Student: Which surface of the target does the binder cover?

Tutor: A helical face of a thioredoxin family protein from Bacteroidota, where exposed nonpolar side chains lie among polar and charged ones. The structures and outcomes we discuss come from a model: plausible predictions, but untested.

Student: The target is: MNWNTYISLFEDIIAKKNTATPYDNENFVNYVSLNLTRQNRWFKRGVILDELKEEIEKISEPQEWILISEPWCGDAAHSTPFIYMASQLNDKIDFRVNLRDGNDSLIDQYLTNGTSKSIPILVVRDKDGNDLFVWGPRPKKAQTLLLQHKEDETKSNEDKKIEFQAWYNKNKGVDLQMELLEKLRSLR

The starting minibinder is: NSSSSKEVLEEQMFLAMQYADVLADMEEGEEAEKAYQEALSLARKLGNDKAIKRLEDMRKKNQ

Predicted starting complex, target first:
């Protein structure tokens, strides 16, 4: 689906026009509302790194950027706005969203560690539909923090969740953008 | 049961806390204050003194 259709899905869930599972659960609706607000914050305050902008402006052949995600995904709320803003810097890039739990889902082709349907996943394809690279589900440092939390029996779940969000809030999409920059540079 | 109800309230408190923080960062102070008050109300229902302290510190920092 295109970006406008994806945002309409958020709005339909929040307005209770879409109550299909899992959006018959109030907690899922509340996550979608939070995630829409998180995305809007990054559109307002997020900064695309000059080096990433310069690298994207060099793209001369069509690319398809496919984000596998869901509106309830908290990691995606911090990554999607930067990926979308980056994709809009060059008219050679076509951006679309693929729902992980939708009928046409691509997620089974992009399993994390070969086993898990972790999201978000960015699939970047050339004009012929070949994969140029895949990114996700998290920046390396966020993934390291998540694994450290899984092994840490001294912190409450509340403290772990707050610390994890604080990492994204402080990072402001920088690590994601540096990792995308590395992927794009490797194509050259 | 009571364990499930506590977990629901803890999740609602966390969501309200995160929502307030994002709104404050966007300089939407009136809406951020409403969300802080909701999170504080939930933290008090839970008897979560650590969350109350954290929420008060967050409000002060974002004013």
């Amino acid at each position: 689906m295109n970006w406008n259709t994806y945002i309409s899905l958020f709005e339909d869930i929040i307005a209770k026009k879409n109550t299909a599972t899992p959006y018959d659960n109030e907690n899922f609706v509340n996550y979608v509302s939070l995630n829409l607000t998180r995305q809007n914050r990054w559109f307002k305050r997020g900064v695309i790194l000059d080096e990433l902008k310069e690298e994207i402006e060099k793209i001369s052949e069509p690319q398809e950027w496919i984000l596998i995600s869901e509106p309830w995904c908290g990691d995606a709320a911090h990554s999607t706005p930067f990926i979308y803003m980056a994709s809009q810097l060059n008219d050679k890039i076509d951006f679309r969203v693929n729902l992980r739990d939708g009928n046409d889902s691509l997620i089974d082709q992009y399993l994390t560690n070969g086993t898990s349907k972790s999201i978000p996943i960015l699939v970047v394809r050339d004009k012929d539909g070949n994969d140029l690279f895949v990114w996700g589900p998290r920046p390396k440092k966020a993934q390291t923090l998540l694994l450290q939390h899984k092994e840490d029996e001294t912190k409450s779940n509340e403290d772990k969740k707050i610390e994890f969000q604080a990492w994204y809030n402080k990072n402001k999409g920088v690590d994601l953008q540096m990792e995308l920059l590395e992927k794009l540079r490797s194509l050259r | 049961n009571s364990s499930s109800s506590k977990e629901v309230l803890e999740e609602q408190m966390f969501l309200a806390m995160q929502y307030a923080d994002v709104l404050a960062d966007m300089e939407e102070g009136e809406e951020a204050e409403k969300a802080y008050q909701e999170a504080l109300s939930l933290a008090r229902k839970l008897g979560n003194d650590k969350a109350i302290k954290r929420l008060e510190d967050m409000r002060k920092k974002n004013q």

Trial 1 changes binder valine 22 to isoleucine, aspartate 25 to glutamate, lysine 53 to arginine and arginine 54 to tyrosine. Val22 rests on target Thr37, Arg38 and Arg41; Asp25 pairs with Arg41 and Arg45; Arg54 meets Asp159 and Ile162. Lys53 has no stable partner. What happens?

Tutor: It ranks far lower than the starting design, our incumbent. Binder Ile22 keeps its neighbors, but Glu25 loses target Arg45 and Tyr54 leaves the interface. Broken charge pairs may contribute, though no mutation is isolated.

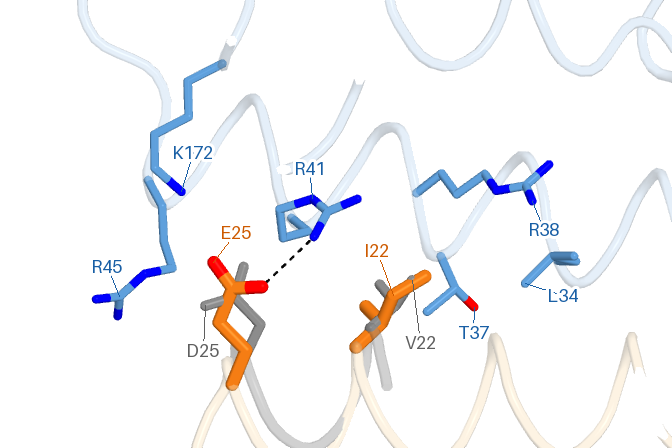
Valine 22 to isoleucine and aspartate 25 to glutamate, with old side chains gray, new ones orange and target residues, including Thr37, Arg41 and Arg45, blue. In every panel, a dashed line is a polar contact in that particular model; the discussion ignores those that don't recur across predictions.

Student: Trial 2 takes methionine 13 to arginine, glutamine 18 to glutamate, valine 22 to isoleucine and glutamate 31 to lysine. Gln18 lies against target Leu34 and Gln165, Met13 grazes Glu158, and binder Glu31 has no steady partner.

Tutor: Predicted affinity is lower. Arg13 pairs with target Glu158 and Glu18 with Arg38, but Glu18 leaves Gln165, and contacts elsewhere lapse. New salt bridges need not repay the cost of stripping water from charges.

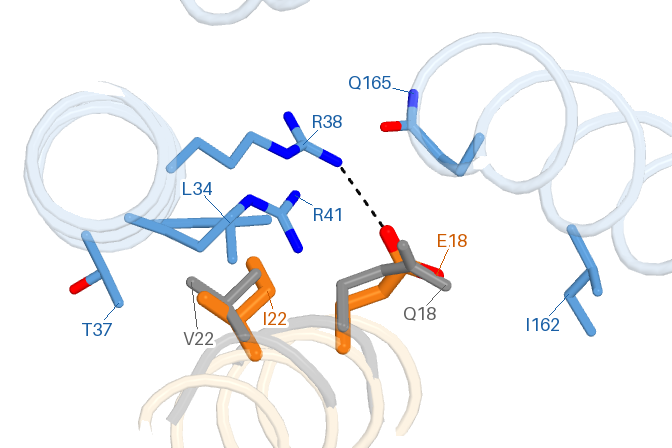
Valine 22 to isoleucine and glutamine 18 to glutamate, near target Leu34, Arg38 and Gln165.

Student: What about trial 3, aspartate 21 to tyrosine? The aspartate just brushes target Asn169.

Tutor: The ranking hardly moves, so the incumbent stays. The ring settles against Asn169, while binder Asp25 loses its salt bridge to target Arg45. Position 21 seems peripheral.

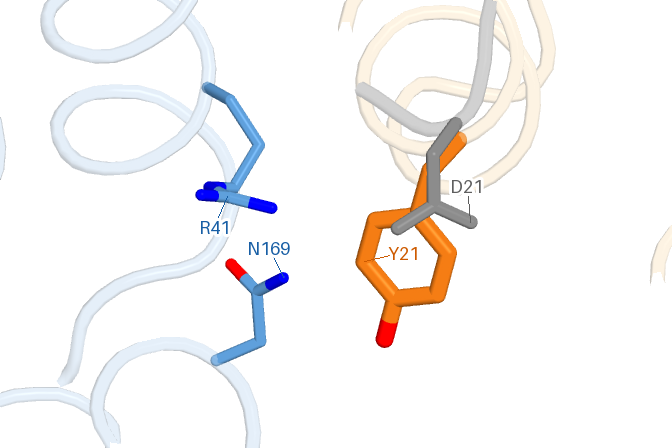
Aspartate 21 to tyrosine, beside target Arg41 and Asn169.

Student: Trial 4 is methionine 26 to glutamate. The methionine lies on target Asn40 and Arg41, with a backbone hydrogen bond to Lys44.

Tutor: This is predicted to impair binding severely. The glutamate touches Arg41 and hydrogen-bonds to its backbone, but gives up Asn40 and Lys44. Despite the positive charges nearby, the site probably prefers a long, nonpolar side chain.

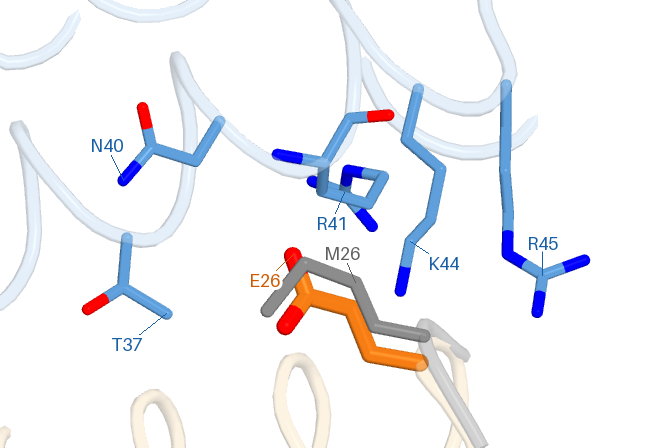
Methionine 26 to glutamate, among target Asn40, Arg41 and Lys44.

Student: Trial 5 combines glutamine 12 to glutamate, phenylalanine 14 to tyrosine, valine 22 to alanine and methionine 26 to alanine. Gln12 skims target Asn27, and Phe14 sits on Lys161 and Ile162.

Tutor: The calculation strongly disfavors it. Tyr14 adds contact with target Tyr31, but Glu12 holds nothing, Ala22 scarcely reaches Thr37 and Arg41, and Ala26 loses Asn40. Shrinking these nonpolar side chains plausibly leaves the surface poorly covered.

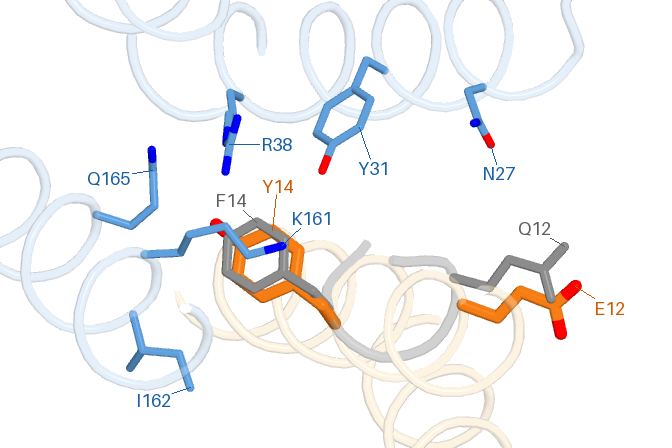
Phenylalanine 14 to tyrosine and glutamine 12 to glutamate, near target Asn27, Tyr31, Lys161 and Ile162.

Student: In trial 6 we have methionine 13 to tyrosine, glutamine 18 to histidine, tyrosine 19 to isoleucine and glutamate 31 to asparagine. Tyr19 covers target Leu34 and Thr37, beside Gln18 on Leu34 and Gln165.

Tutor: It ranks far lower. The model cannot place this binder reliably, so there are no contacts to explain why.

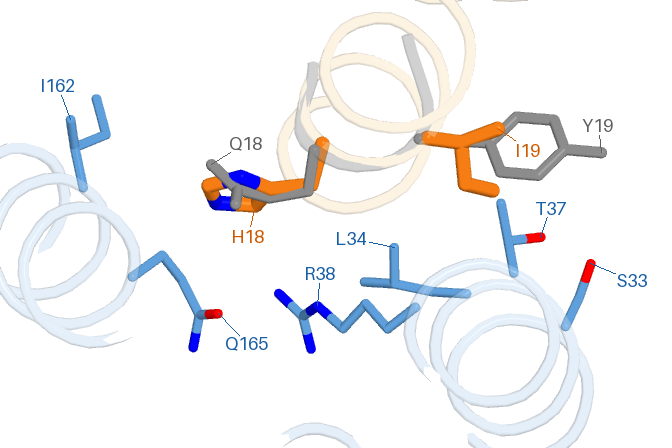
Glutamine 18 to histidine and tyrosine 19 to isoleucine, with target Leu34, Thr37 and Gln165.

Student: And trial 7, leucine 23 to tryptophan? The leucine touches target Thr37.

Tutor: Predicted affinity is about the same, and the leucine stays. Tryptophan also touches only Thr37, with mixed gains and losses elsewhere. Its extra bulk apparently finds nothing more to cover.

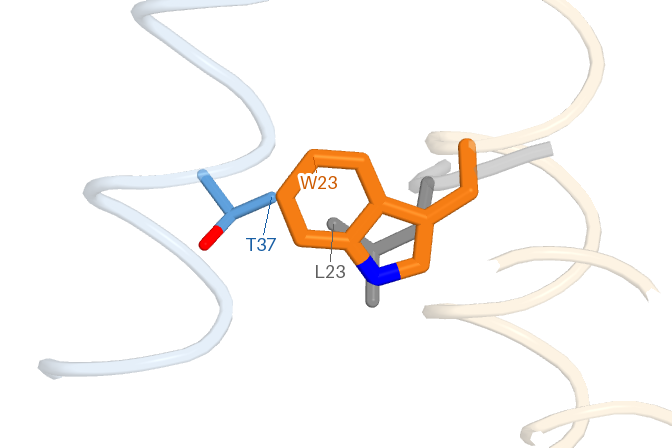
Leucine 23 to tryptophan, next to target Thr37.

Student: Trial 8 makes glutamate 11 to aspartate, tyrosine 19 to tryptophan, aspartate 25 to glutamate and glutamate 27 to alanine. Glu11 hydrogen-bonds to target Tyr31 and pairs with Lys161; binder Glu27 barely meets Arg45.

Tutor: A weaker binder is expected. Asp11 loses target Tyr31, Trp19 trades Thr37 for Ser33, Glu25 loses the Arg45 salt bridge, and Ala27 touches nothing steadily. The cost could be shared among them.

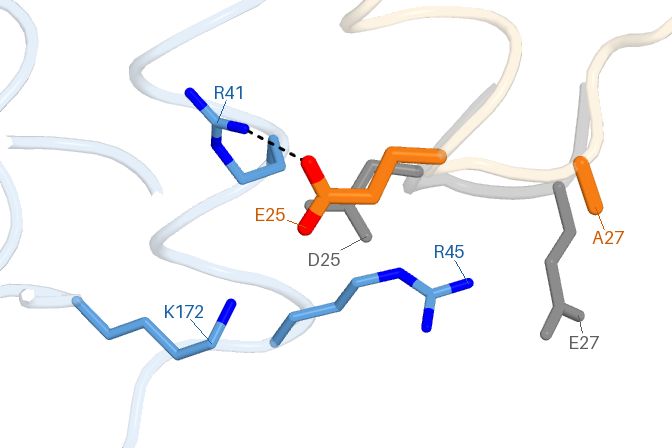
Aspartate 25 to glutamate and glutamate 27 to alanine, near target Arg41 and Arg45.

Student: Trial 9 is tyrosine 19 to glutamine, replacing the ring on target Leu34 and Thr37.

Tutor: This is predicted to improve binding, and it becomes the incumbent. Gln19 still lies on Leu34, and hydrogen-bonds to Thr37 and to both the side chain and backbone of Ser33. An amide can donate and accept hydrogen bonds, which likely suits these hydroxyls better than a bulky ring does.

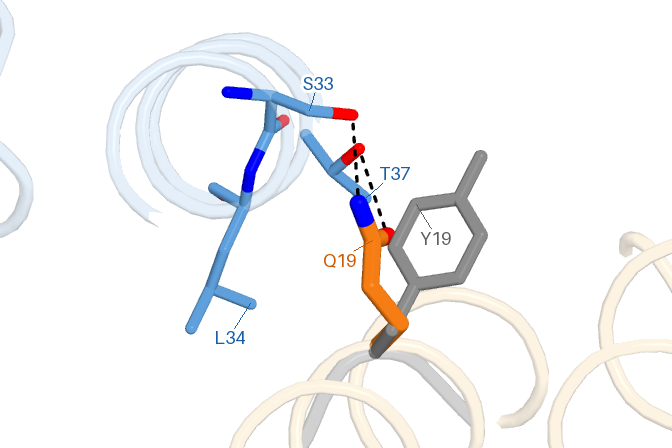
Tyrosine 19 to glutamine, with target Ser33, Leu34 and Thr37.

Student: With Gln19 carried forward, trial 10 tests phenylalanine 14 to tyrosine, on target Lys161 and Ile162.

Tutor: The calculation has no real preference, so Phe14 remains. Tyrosine covers the same residues, suggesting that the shared ring does the work.

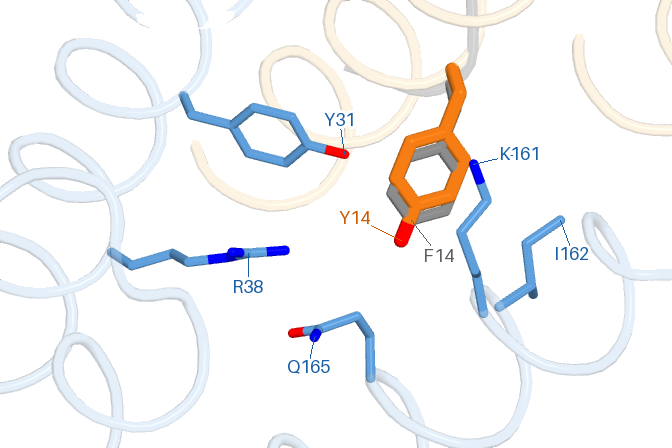
Phenylalanine 14 to tyrosine, against target Lys161 and Ile162.

Student: Trial 11 is glutamine 18 to lysine, where the glutamine spans target Leu34 and Gln165.

Tutor: Predicted affinity falls sharply, and no dependable bound arrangement emerges. Positive charge near target Arg38 might be unwelcome, but glutamate and histidine also appeared in lower-ranked designs, so glutamine's neutrality and shape may both matter.

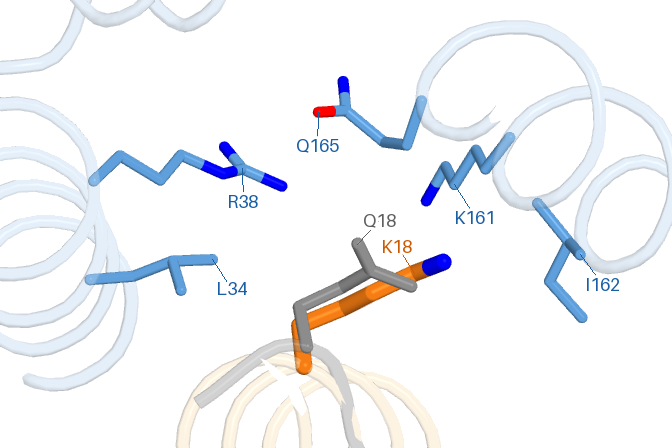
Glutamine 18 to lysine, near target Leu34, Arg38 and Gln165.

Student: Trial 12 brings glutamine 18 to tryptophan, aspartate 21 to threonine, valine 22 to glutamate and methionine 26 to threonine. The originals touch target residues from Leu34 to Lys44, plus Gln165 and, faintly, Asn169.

Tutor: It is heavily disfavored. Trp18 reaches target Lys161 and Glu22 pairs with Arg38 and Arg41, yet Glu22 leaves Thr37, Thr26 leaves Asn40, and Thr21 has no partner. Perhaps charge pairing cannot replace close nonpolar packing here.

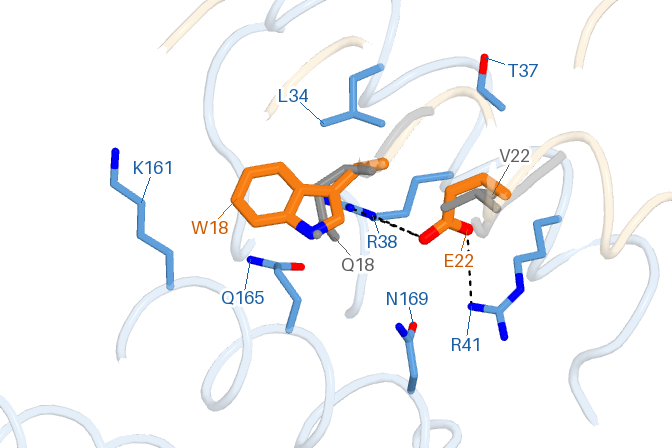
Valine 22 to glutamate and glutamine 18 to tryptophan, among target Leu34, Arg38, Arg41 and Gln165.

Student: Trial 13 takes aspartate 21 to asparagine, at that faint contact with target Asn169.

Tutor: It ranks level with the incumbent, which stays. The asparagine makes no lasting contact, again suggesting that this position contributes little.

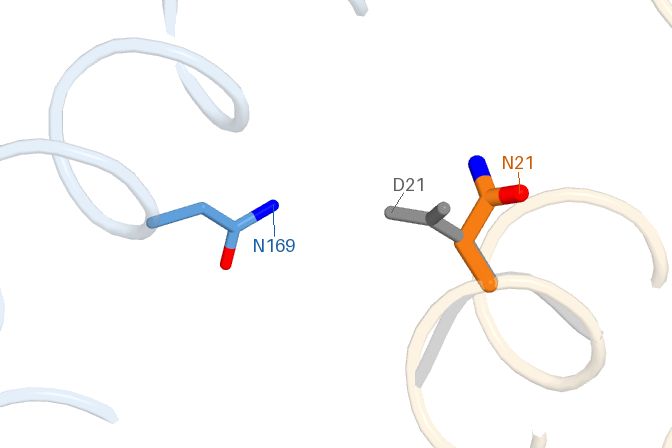
Aspartate 21 to asparagine, near target Asn169.

Student: Trial 14 is glutamate 11 to aspartate alone. In the incumbent, Glu11 touches target Asn27, hydrogen-bonds to Tyr31 and pairs with Lys161.

Tutor: Predicted binding is essentially unchanged, and Glu11 is retained. The shorter acid keeps only the Lys161 salt bridge, so the other contacts look dispensable. By itself, this mutation probably doesn't explain trial 8.

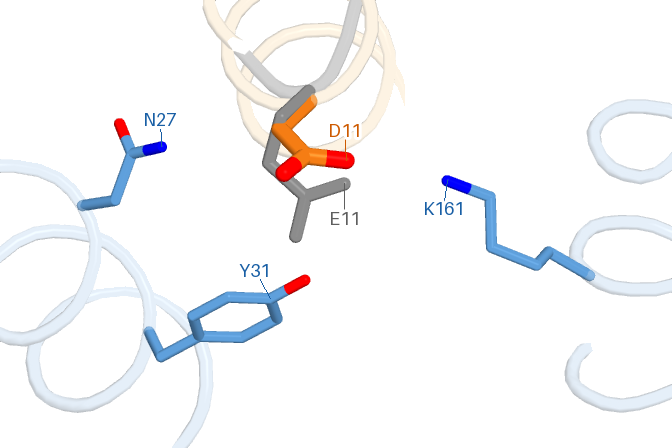
Glutamate 11 to aspartate, with target Asn27, Tyr31 and Lys161.

Student: Trial 15 joins glutamine 12 to lysine, phenylalanine 14 to tyrosine, leucine 15 to isoleucine and alanine 16 to phenylalanine. Leu15 rests on target Asn30 and Tyr31, Phe14 on Lys161 and Ile162, and Gln12 grazes Asn27. Ala16 has no steady contact.

Tutor: This design ranks higher and becomes the incumbent. Lys12 forms a salt bridge with target Glu26, Tyr14 hydrogen-bonds to the Lys161 backbone, Ile15 extends its packing to Asn27 and Leu34, and Phe16 brushes Asn30. Binder Gln19 loses its bond to the Ser33 backbone. Broader packing and the new charge pair may help, but the credit belongs to the set; Tyr14 alone made no difference.

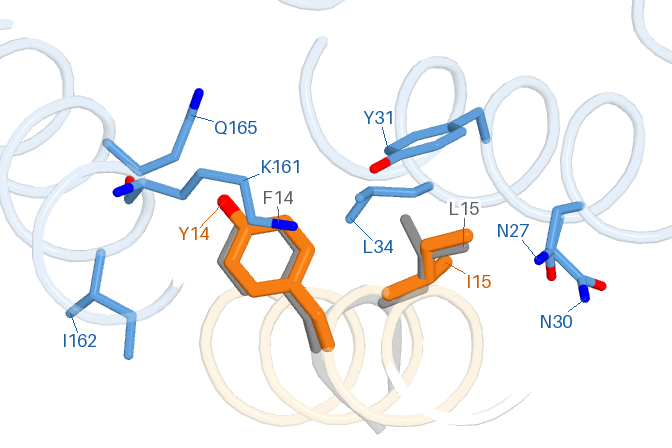
Leucine 15 to isoleucine and phenylalanine 14 to tyrosine, with target Asn30, Tyr31, Leu34 and Lys161.

Student: On that background, trial 16 makes glutamate 11 to tyrosine, methionine 13 to serine, methionine 26 to aspartate and asparagine 48 to lysine. Glu11 holds target Tyr31 and Met26 covers Asn40 and Arg41, while Asn48 hydrogen-bonds to Glu158, which Met13 skims.

Tutor: The calculation disfavors it. Tyr11 shifts to target Asn27, Ser13 and Lys48 lack partners, and Asp26 pairs with Lys44 but leaves Asn40. That echoes the glutamate at position 26, though the other mutations could contribute.

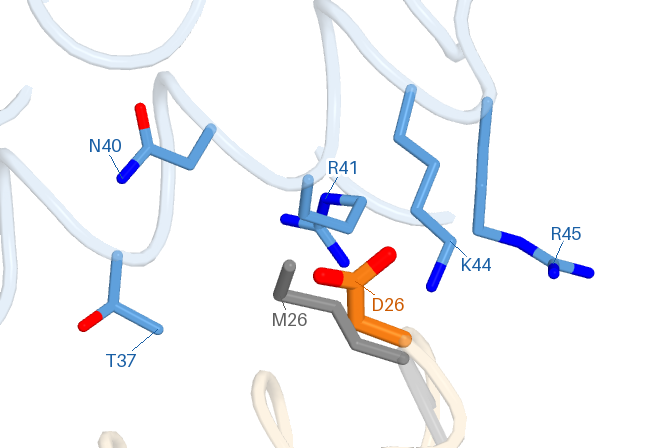
Methionine 26 to aspartate, near target Asn40, Arg41 and Lys44.

Student: Trial 17 has methionine 13 to asparagine, phenylalanine 16 to isoleucine, aspartate 21 to threonine and valine 22 to alanine. Val22 sits on target Thr37, Arg38 and Arg41; the others lightly touch Glu158, Asn30 and Asn169, respectively.

Tutor: It is expected to be a weaker binder. Asn13 and Ile16 make no steady contact, Thr21 still grazes target Asn169, and Ala22 barely reaches Thr37 and Arg41. Lost valine packing is a reasonable suspect, though it isn't tested alone.

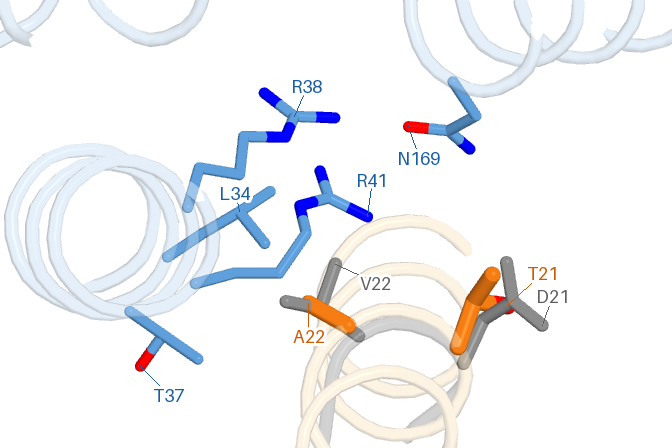
Valine 22 to alanine and aspartate 21 to threonine, with target Thr37, Arg38, Arg41 and Asn169.

Student: Which design comes out best overall?

Tutor: The one from trial 15, carrying Lys12, Tyr14, Ile15, Phe16 and Gln19. It ranks higher than the start, and its predicted interface is confident.

Its sequence is: NSSSSKEVLEEKMYIFMQQADVLADMEEGEEAEKAYQEALSLARKLGNDKAIKRLEDMRKKNQ

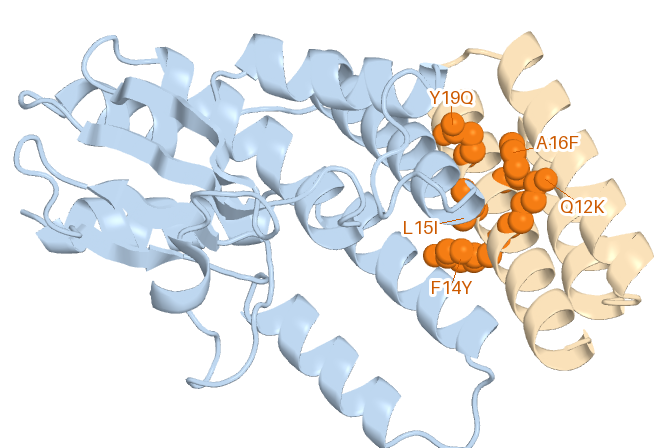
The whole final complex, with the target pale blue, the binder pale orange and side chains that differ from the start as orange spheres.

Student: So what does this target want from a binder?

Tutor: The predictions favor an interface carried mainly by the binder's first helix. Single mutations give the clearest evidence: glutamine at 19 for target Ser33 and Thr37, glutamine at 18 between Leu34 and Gln165, and methionine at 26 over Asn40 and Arg41. Either phenylalanine or tyrosine at 14 suits Lys161 and Ile162.

Combined mutations more tentatively favor isoleucine at 15 by target Tyr31 and Leu34, lysine at 12 opposite Glu26, and valine at 22 on Thr37, Arg38 and Arg41. The best design also keeps binder Asp25 facing target Arg41 and Arg45, and binder Asn48, Lys50 and Arg54 facing target Glu158 and Asp159.

Binder positions 21 and 23 tolerate the single changes tried, as does 11. The predictions argue against lysine at 18 and glutamate at 26 and, less directly, against shrinking 22 or 26 or trading their packing for salt bridges.